# Side-chain swaps in a minibinder against limonene-1,2-epoxide hydrolase

A tyrosine stood out on one helix of the target, limonene-1,2-epoxide hydrolase, offering both a ring for nonpolar contact and a hydroxyl for hydrogen bonding. The site around it mixed hydrophobic and charged residues from helices, loops and a short stretch of strand. Every structure and binding effect described here is a computed estimate, plausible perhaps, but never measured.

Target sequence: MSQLTARQVVEAFFSDWETGFVGSFEKWIAEDAVWQNTGMPDVAGKPAIMEHLRKYNDITNMPYGRVEMINIMSEGDTVLTERIDHLWGEGPERHSVKIMGALQARDGKIVRYSDYLDIRAFEPEKFEDA

Starting minibinder, 64 residues: MSKYLYKTISAKHLRKVARKTKDEYLRALIYQLLRRGKGNPNVTMPSYQAKVILSELEQIEANE

Predicted structure:
């Protein structure tokens, strides 16, 4: 068994987002990992995952995140989460999205990262700024 | 709400990017946004999604 449980790996991965998504993915994503988002093509393999992440981080300028965990459960290598991800950068833009996630970790690395979100359920209402 | 910026992109521009982009992930995102828009000629989305789409549109138009 590795020194870290699957839950500990996932929690460390999320915690490291506060200092940058790129660094966290570089540290915790396995070489053969698959990143999945419902309705989107899979992004398979660490090189493809990192290329995708760097491109979108650069364009959006929201390289940091914090996970607000609502529920977390694990069994064996699988970790299930109900959470809100809060994203930010140096600009004024902020984004929060509620996500159901299923992750798998093996040998201290994430091998599967699947996020499920309903765009309609998390799309903010059209109002003036709070 | 001031921390959740939103932008509107026309469906015409969204369809242009979807037709011409080589980024399959971006194409899939655009199709989801168009479905969410339910035929509206203008689609509202979080600003970070708009940034990615508009960046691609600029590259497409620069190569025309």
């Amino acid at each position: 068994m590795s020194q870290l449980t699957a839950r500990q790996v996932v929690e460390a991965f999320f915690s490291d987002w506060e200092t940058g998504f790129v660094g966290s993915f570089e540290k915790w994503i396995a070489e053969d990992a698959v990143w999945q988002n419902t309705g989107m093509p899979d992004v398979a393999g660490k090189p493809a995952i990192m290329e995708h992440l760097r491109k979108y981080n650069d364009i959006t300028n929201m390289p940091y995140g914090r996970v607000e965990m609502i529920n977390i459960m694990s069994e064996g290598d699988t970790v299930l989460t109900e959470r809100i991800d809060h994203l930010w950068g140096e600009g004024p833009e902020r984004h929060s999205v509620k996500i159901m996630g299923a992750l798998q970790a093996r040998d201290g690395k994430i091998v599967r990262y699947s996020d499920y979100l309903d765009i309609r359920a998390f799309e903010p209402e059209k109002f003036e700024d709070a | 709400m001031s921390k959740y910026l939103y932008k509107t992109i026309s469906a015409k521009h969204l369809r242009k990017v979807a037709r011409k982009t080589k980024d399959e992930y971006l194409r899939a995102l655009i199709y989801q946004l168009l479905r969410r828009g339910k035929g509206n000629p203008n689609v509202t989305m979080p600003s970070y999604q708009a940034k990615v789409i508009l960046s691609e549109l600029e590259q497409i138009e620069a190569n025309e």

Each candidate was made from the parent sequence, meaning the best design up to that point, and was compared with it. Swaps always refer to the binder.

## Candidate 1: p.Tyr4Ser

The loop swap p.Tyr4Ser left computed binding essentially unchanged. Tyr4 had rested against target Arg94 and His95, whereas serine only grazed target Glu93, and binder Arg36 also lost touch with target Arg120. The ring apparently contributed little in this setting. The parent sequence stayed as it was.

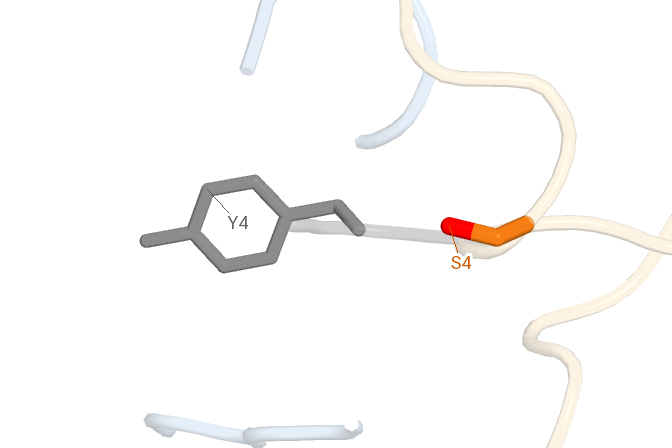
The p.Tyr4Ser swap, with the old binder laid onto the new pose, the old side chain gray and the new one orange; target residues, blue in close-ups, are too distant to appear here. These views use one predicted model apiece and draw its polar contacts as dashes; only those that persist from model to model count as bonds in the text.

## Candidate 2: p.Val52Leu

In helix 3, p.Val52Leu was expected to enhance affinity greatly. Valine had touched target Tyr56 and Ile59; leucine kept both and reached Thr60 as well. Its extra carbon probably filled the space against the target helix more completely. Elsewhere, target Pro41 traded binder Ala28 for Tyr25, and binder Arg36 left target Arg120. Leu52 was carried forward.

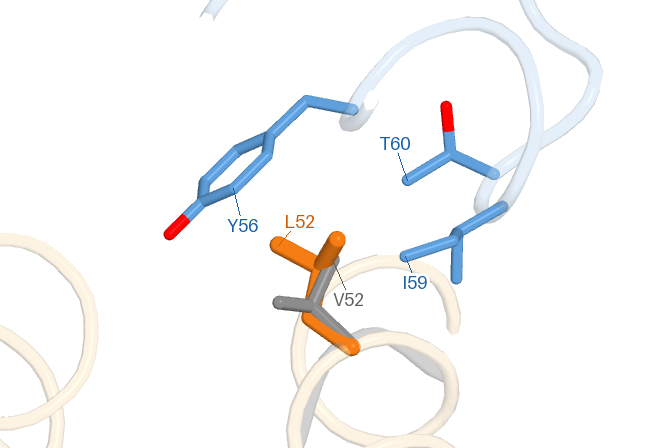
The p.Val52Leu swap beside target Tyr56, Ile59 and Thr60.

## Candidate 3: p.Asp23Ser

Computed binding went down sharply with p.Asp23Ser. From its loop, Asp23 had formed a salt bridge with target Lys55 and a hydrogen bond with target Tyr56. With serine there, the binder could not be placed reliably. Serine is shorter and uncharged, so the loss of a polar anchor is the likely explanation.

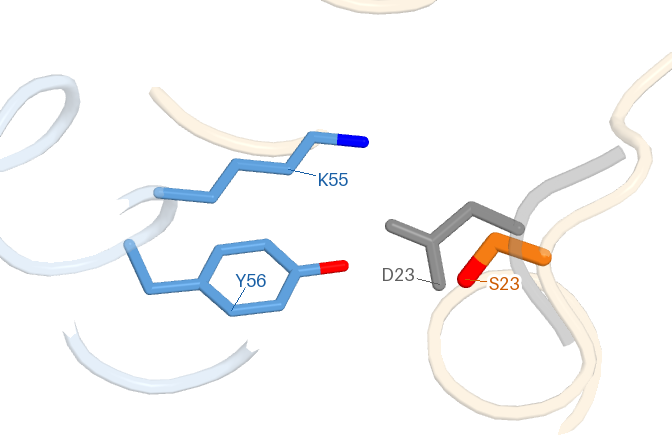
Binder p.Asp23Ser with target Lys55 and Tyr56.

## Candidate 4: p.Ala28Gln

The helix 2 swap p.Ala28Gln ranked worse. Alanine had sat against target Met40, while glutamine met target Pro41 instead, and binder Tyr25 lost its contacts with target Pro41 and Val43. A longer, polar side chain may have crowded its neighbor off part of this hydrophobic patch.

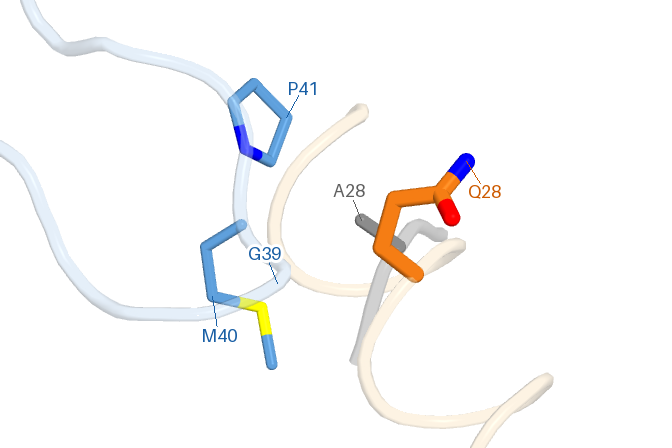
Target Gly39, Met40 and Pro41 around the p.Ala28Gln swap.

## Candidate 5: p.Gln32Phe

One turn along helix 2, p.Gln32Phe was computed to be unfavorable. In the parent sequence, glutamine had hydrogen-bonded to the backbone of target Thr38. Phenylalanine, which cannot make that bond, leaned on target Ile119 and Phe122. Binder Leu29 gained target Met40, while binder Tyr25 lost target Pro41. The new hydrophobic contacts seemingly did not repay what was given up.

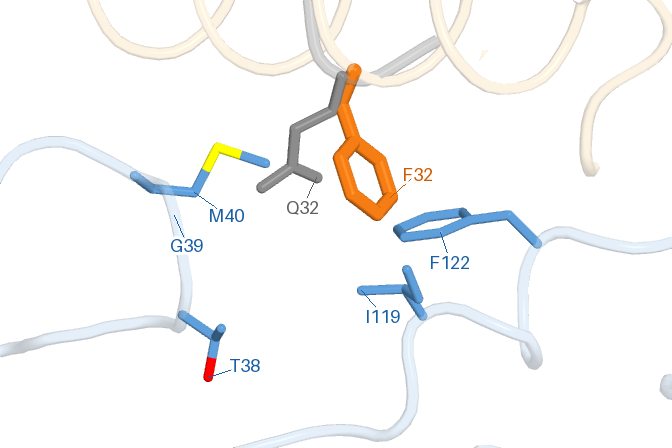
The p.Gln32Phe swap among target Thr38, Gly39, Met40, Ile119 and Phe122.

## Candidate 6: p.Lys51Leu

The swap p.Lys51Leu was expected to reduce affinity severely. Lys51, on helix 3, had formed a salt bridge with target Glu93, and the leucine variant yielded no trustworthy bound arrangement. Leucine suits a helix well, which suggests that the missing positive charge was the problem.

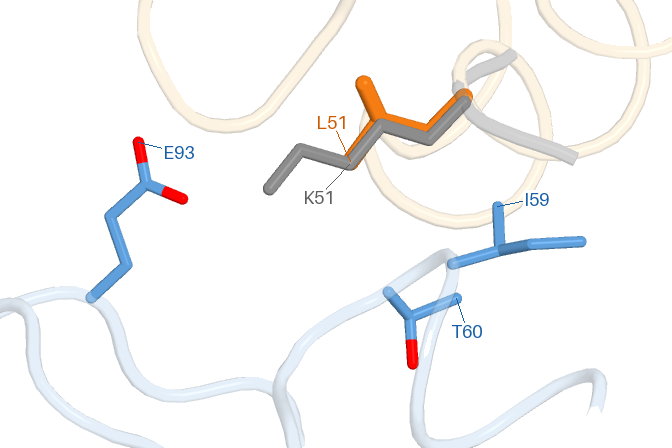
Binder p.Lys51Leu near target Ile59, Thr60 and Glu93.

## Candidate 7: p.Tyr6Asn

With p.Tyr6Asn in strand 1, computed binding went down. Tyrosine had lain along target Glu123 and Pro124 and hydrogen-bonded to the Glu123 backbone. Asparagine made no lasting contact. Although it can form hydrogen bonds, it probably lacked the reach and broad surface to engage this target loop.

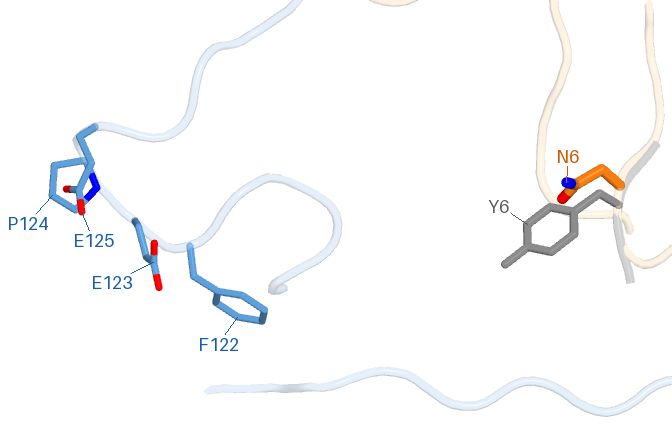
The p.Tyr6Asn swap facing target Phe122, Glu123, Pro124 and Glu125.

## Candidate 8: p.Met45Tyr

The strand 2 swap p.Met45Tyr ranked far worse. Met45 had no persistent contact with the target, yet the tyrosine variant could not be docked with any certainty. Contacts do not explain this result, though a rigid ring might have disturbed the binder's own packing.

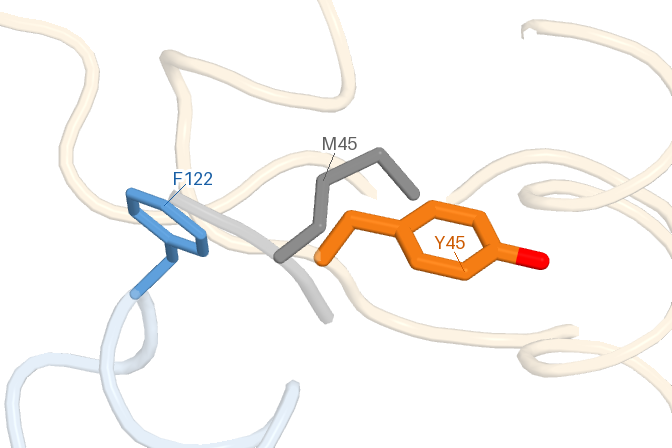
Binder p.Met45Tyr with target Phe122.

## Candidate 9: p.Tyr48Phe

Computed binding went up with p.Tyr48Phe in helix 3. Tyrosine had nestled against target Thr60, Met62 and His95; phenylalanine kept these and added Phe122. Target Phe122 also gained a contact with binder Tyr4 and, through its backbone, a hydrogen bond with binder Tyr6.

The starting design's hydrogen bond from Tyr48 to target His95 was already absent in the parent sequence. Removing a hydroxyl without a target partner may therefore have let the ring settle more comfortably. Phe48 joined Leu52 in the parent sequence.

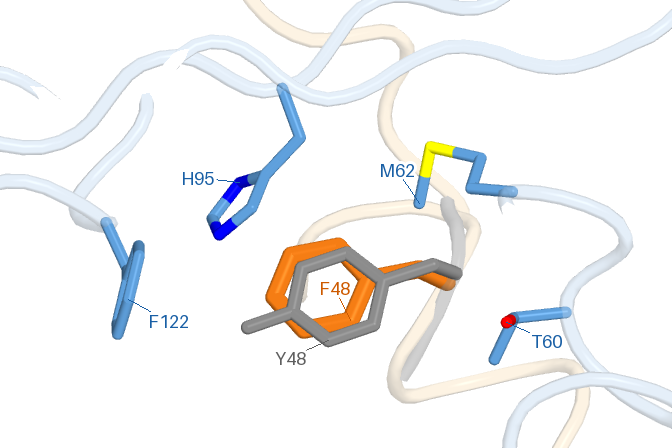
The p.Tyr48Phe swap amid target Thr60, Met62, His95 and Phe122.

## Candidate 10: p.Gln32Met

Back in helix 2, p.Gln32Met was expected to reduce affinity. In the updated parent sequence, glutamine lay against target Ile119. Methionine touched target Met40 instead, and binder Thr44 parted from target Pro124. Both nonpolar replacements had now fared worse, suggesting a preference for the polar amide, although its modelled partner varied between structures.

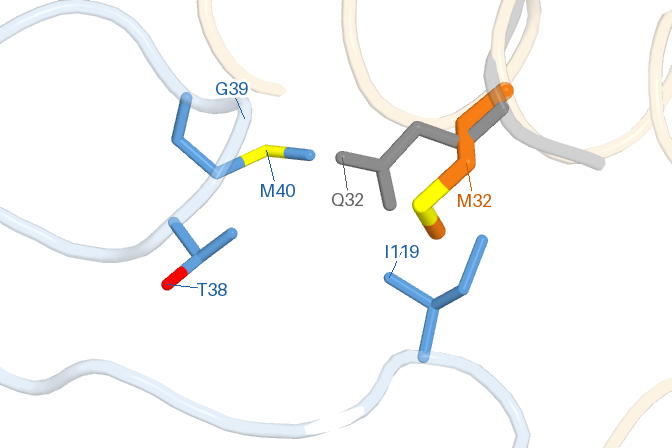
Target Thr38, Gly39, Met40 and Ile119 around the p.Gln32Met swap.

## Candidate 11: p.Glu24Leu and p.Ser47Lys

Together, p.Glu24Leu in helix 2 and p.Ser47Lys in helix 3 were computed to be strongly unfavorable. Position 24 only brushed target Pro41 before and after, while Lys47 made fuller contact with target Glu93 than serine had, without forming a salt bridge. Binder Tyr4 lost its hydrogen bond to the target Ser96 backbone and its contact with Phe122, and binder Tyr6 lost its bond to the Phe122 backbone. These indirect losses may account for the drop, but neither swap can be singled out.

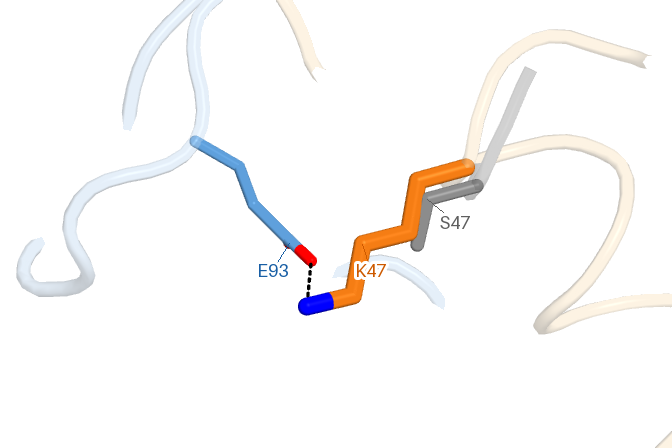
The p.Ser47Lys swap beside target Glu93.

## Candidate 12: p.Glu24Phe and p.Glu56Asn

The pair p.Glu24Phe and p.Glu56Asn ranked far worse. Glu24 had only skimmed target Pro41, and Glu56 in helix 3 was at the edge of contact with target Lys55, yet the variant had no dependable placement. Such faint contacts explain little. Removing negative charge near Lys55 or exposing a hydrophobic ring could each have contributed.

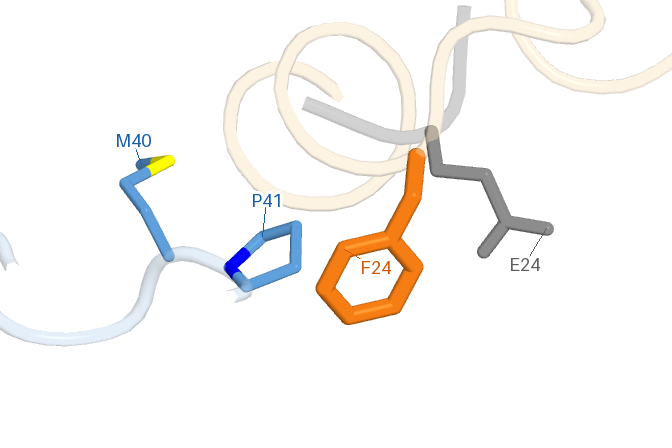
The p.Glu24Phe swap near target Met40 and Pro41, with the variant laid onto the earlier design's pose.

## Candidate 13: p.Arg36Trp

Computed binding went down steeply with p.Arg36Trp in helix 2. Arginine had hydrogen-bonded to the backbone of target Ile119 and lain against Glu123; tryptophan met target Arg120 instead. Binder Leu5 gained target Pro124, but binder Tyr4 lost its hold on target His95, Ser96 and Phe122. A flexible, positive side chain probably suited this acidic stretch better than a bulky ring did.

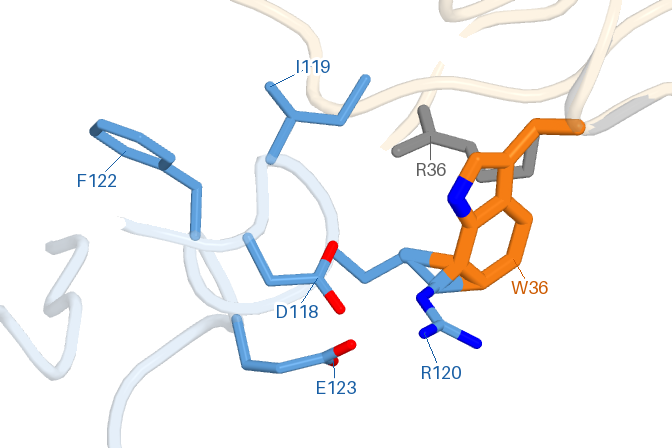
Binder p.Arg36Trp with target Asp118, Ile119, Arg120, Phe122 and Glu123.

## Candidate 14: p.Lys3Arg and p.Tyr25Ile

Combining p.Lys3Arg with p.Tyr25Ile was expected to enhance affinity. In the N-terminal loop, Lys3 had touched target Ser96 and bonded to its backbone, whereas arginine found no stable partner. In helix 2, Ile25 kept the tyrosine's contacts with target Met40, Pro41, Val43, His52 and Tyr56. Binder Asp23 gained close contact with target Tyr56, while binder Arg36 lost its bond to the target Ile119 backbone.

The compact isoleucine may have fitted this largely hydrophobic patch more neatly, but neither swap was tested alone. Both entered the parent sequence.

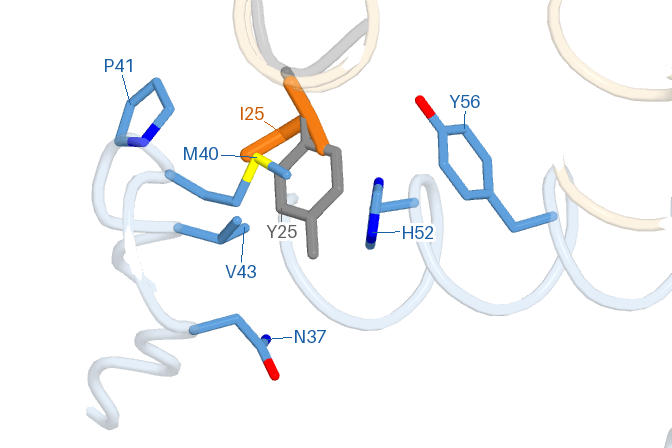
The p.Tyr25Ile swap among target Asn37, Met40, Pro41, Val43, His52 and Tyr56.

## Candidate 15: p.Leu5Tyr and p.Tyr6Thr

The adjacent swaps p.Leu5Tyr and p.Tyr6Thr were computed to be unfavorable. In the loop, Tyr5 rested on target Glu93, which leucine had hardly reached. Thr6 kept target Pro124 but gave up the contacts and backbone hydrogen bonds with Phe122 and Glu123. Binder Tyr4 also came away from target His95, Ser96 and Phe122. Shortening residue 6 is a plausible cause, given p.Tyr6Asn, though this pair did not isolate it.

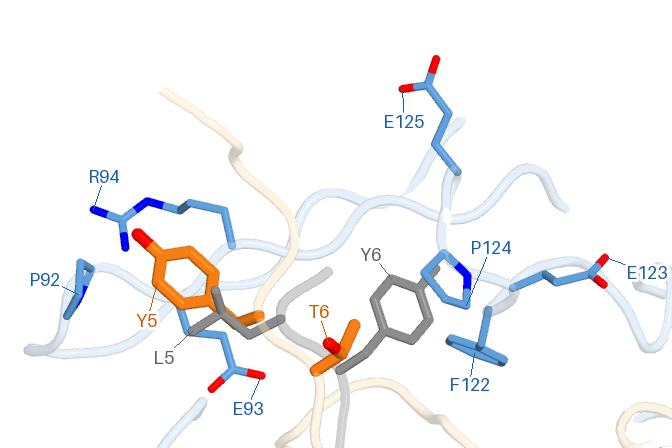
Binder p.Leu5Tyr and p.Tyr6Thr with target Pro92 to Arg94 and Phe122 to Glu125.

## Candidate 16: p.Ile25Lys

A large reduction in affinity was expected from p.Ile25Lys. Isoleucine had been surrounded by target Met40, Pro41, Val43, His52 and Tyr56, and with lysine the binding mode became uncertain. The patch had accepted both an aromatic and a branched side chain, so the cost of burying a charge is the likeliest reason.

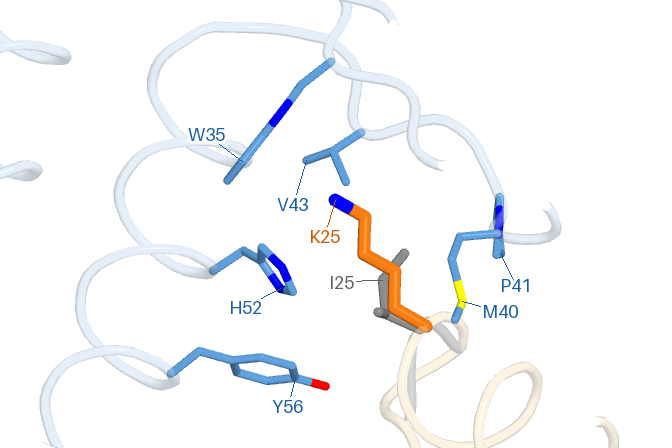
The p.Ile25Lys variant laid onto the earlier design's pose, with target Trp35, Met40, Pro41, Val43, His52 and Tyr56.

## Candidate 17: p.Tyr4Pro and p.Leu5Tyr

The loop swaps p.Tyr4Pro and p.Leu5Tyr ranked about level with the parent sequence and were not kept. Proline gave up Tyr4's interactions with target His95, Ser96 and Phe122, while Tyr5 settled against target Pro92 and Glu93. Binder Tyr6 and Pro46 picked up target His95, and binder Lys51 bonded to the target Thr60 backbone. Against that, Tyr6 lost its bond to the target Glu123 backbone, and binder Ile25 lost target Met40 and Pro41. Gains and losses appear to have cancelled.

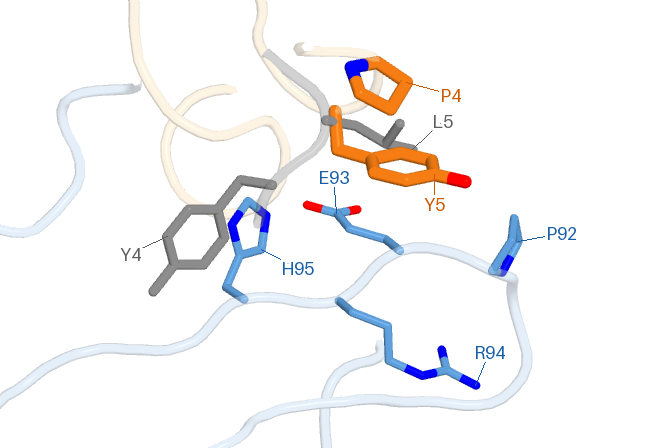
The p.Tyr4Pro and p.Leu5Tyr swaps near target Pro92, Glu93, Arg94 and His95, with the old binder laid onto the new pose.

## Candidate 18: p.Asp23Ser and p.Pro46Trp

With p.Asp23Ser and p.Pro46Trp, computed binding went far down. Asp23 had held target Lys55 and Tyr56, and Pro46 in strand 2 had touched target Phe122. No convincing complex emerged for the variant. Because p.Asp23Ser alone had been very damaging in an earlier parent sequence, it may have sufficed here, leaving the tryptophan's effect unknown.

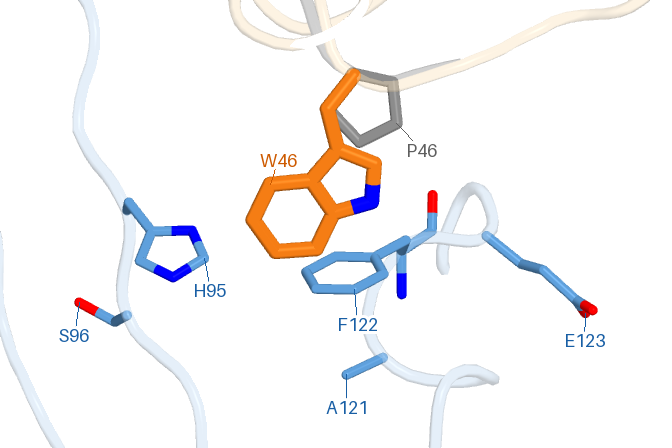
The p.Pro46Trp swap near target His95, Ser96, Ala121, Phe122 and Glu123, with the variant laid onto the earlier design's pose.

## Candidate 19: p.Glu24Trp and p.Leu52Pro

The combination of p.Glu24Trp and p.Leu52Pro was computed to be highly unfavorable. Glu24 had made only glancing contact with target Pro41, whereas Leu52 had covered target Tyr56, Ile59 and Thr60. The variant's position on the target was unresolved. Proline lacks the backbone amide hydrogen that a helix relies on and may have distorted helix 3, although the tryptophan could also have contributed.

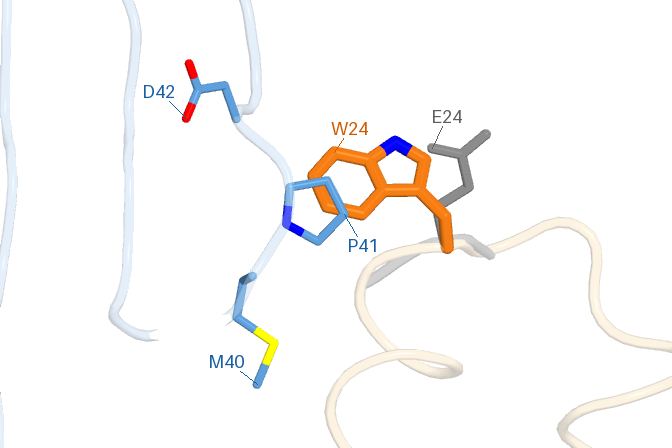
The p.Glu24Trp swap beside target Met40, Pro41 and Asp42, with the variant laid onto the earlier design's pose.

## The final design

Candidate 14 was the best overall, carrying p.Lys3Arg, p.Tyr25Ile, p.Tyr48Phe and p.Val52Leu. It ranked far better than the starting design, and its interface was predicted with confidence.

Final sequence: MSRYLYKTISAKHLRKVARKTKDEILRALIYQLLRRGKGNPNVTMPSFQAKLILSELEQIEANE

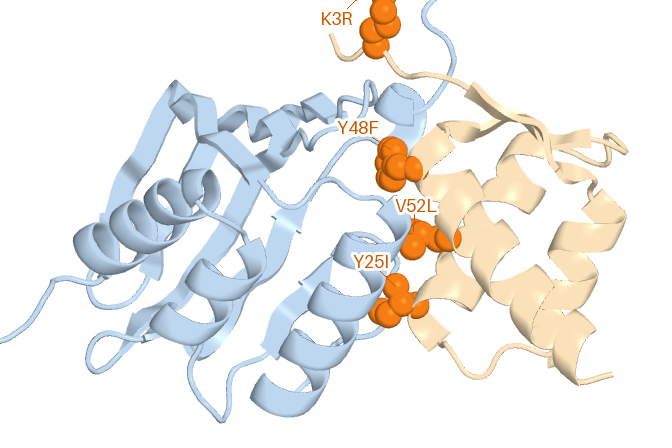
The whole final complex, with the target pale blue, the binder pale orange and the side chains that differ from the start as orange spheres.

## What this target wants from a binder

The predictions favored a closely fitted hydrophobic center. That meant leucine at binder position 52 against target Tyr56, Ile59 and Thr60, and phenylalanine at 48 among target Thr60, Met62, His95 and Phe122. Position 25 called for an uncharged, hydrophobic side chain such as isoleucine on the patch between target Met40 and Tyr56.

Around that center, they favored complementary charges: binder Asp23 facing target Lys55 and Tyr56, binder Lys51 facing target Glu93, and binder Arg36 beside target Glu123. They also preferred tyrosine at 6 along the target's Phe122 to Pro124 segment, a small residue at 28 and polar glutamine at 32. Position 4 was more forgiving than its contacts suggested.

The changes to avoid, by these predictions, were removing the charged anchors, putting lysine at 25, shortening residue 6, and introducing the aromatic rings tried at 32, 36 and 45. Proline at 52 and hydrophobic residues at 24 also looked risky, although they were only tested alongside other swaps.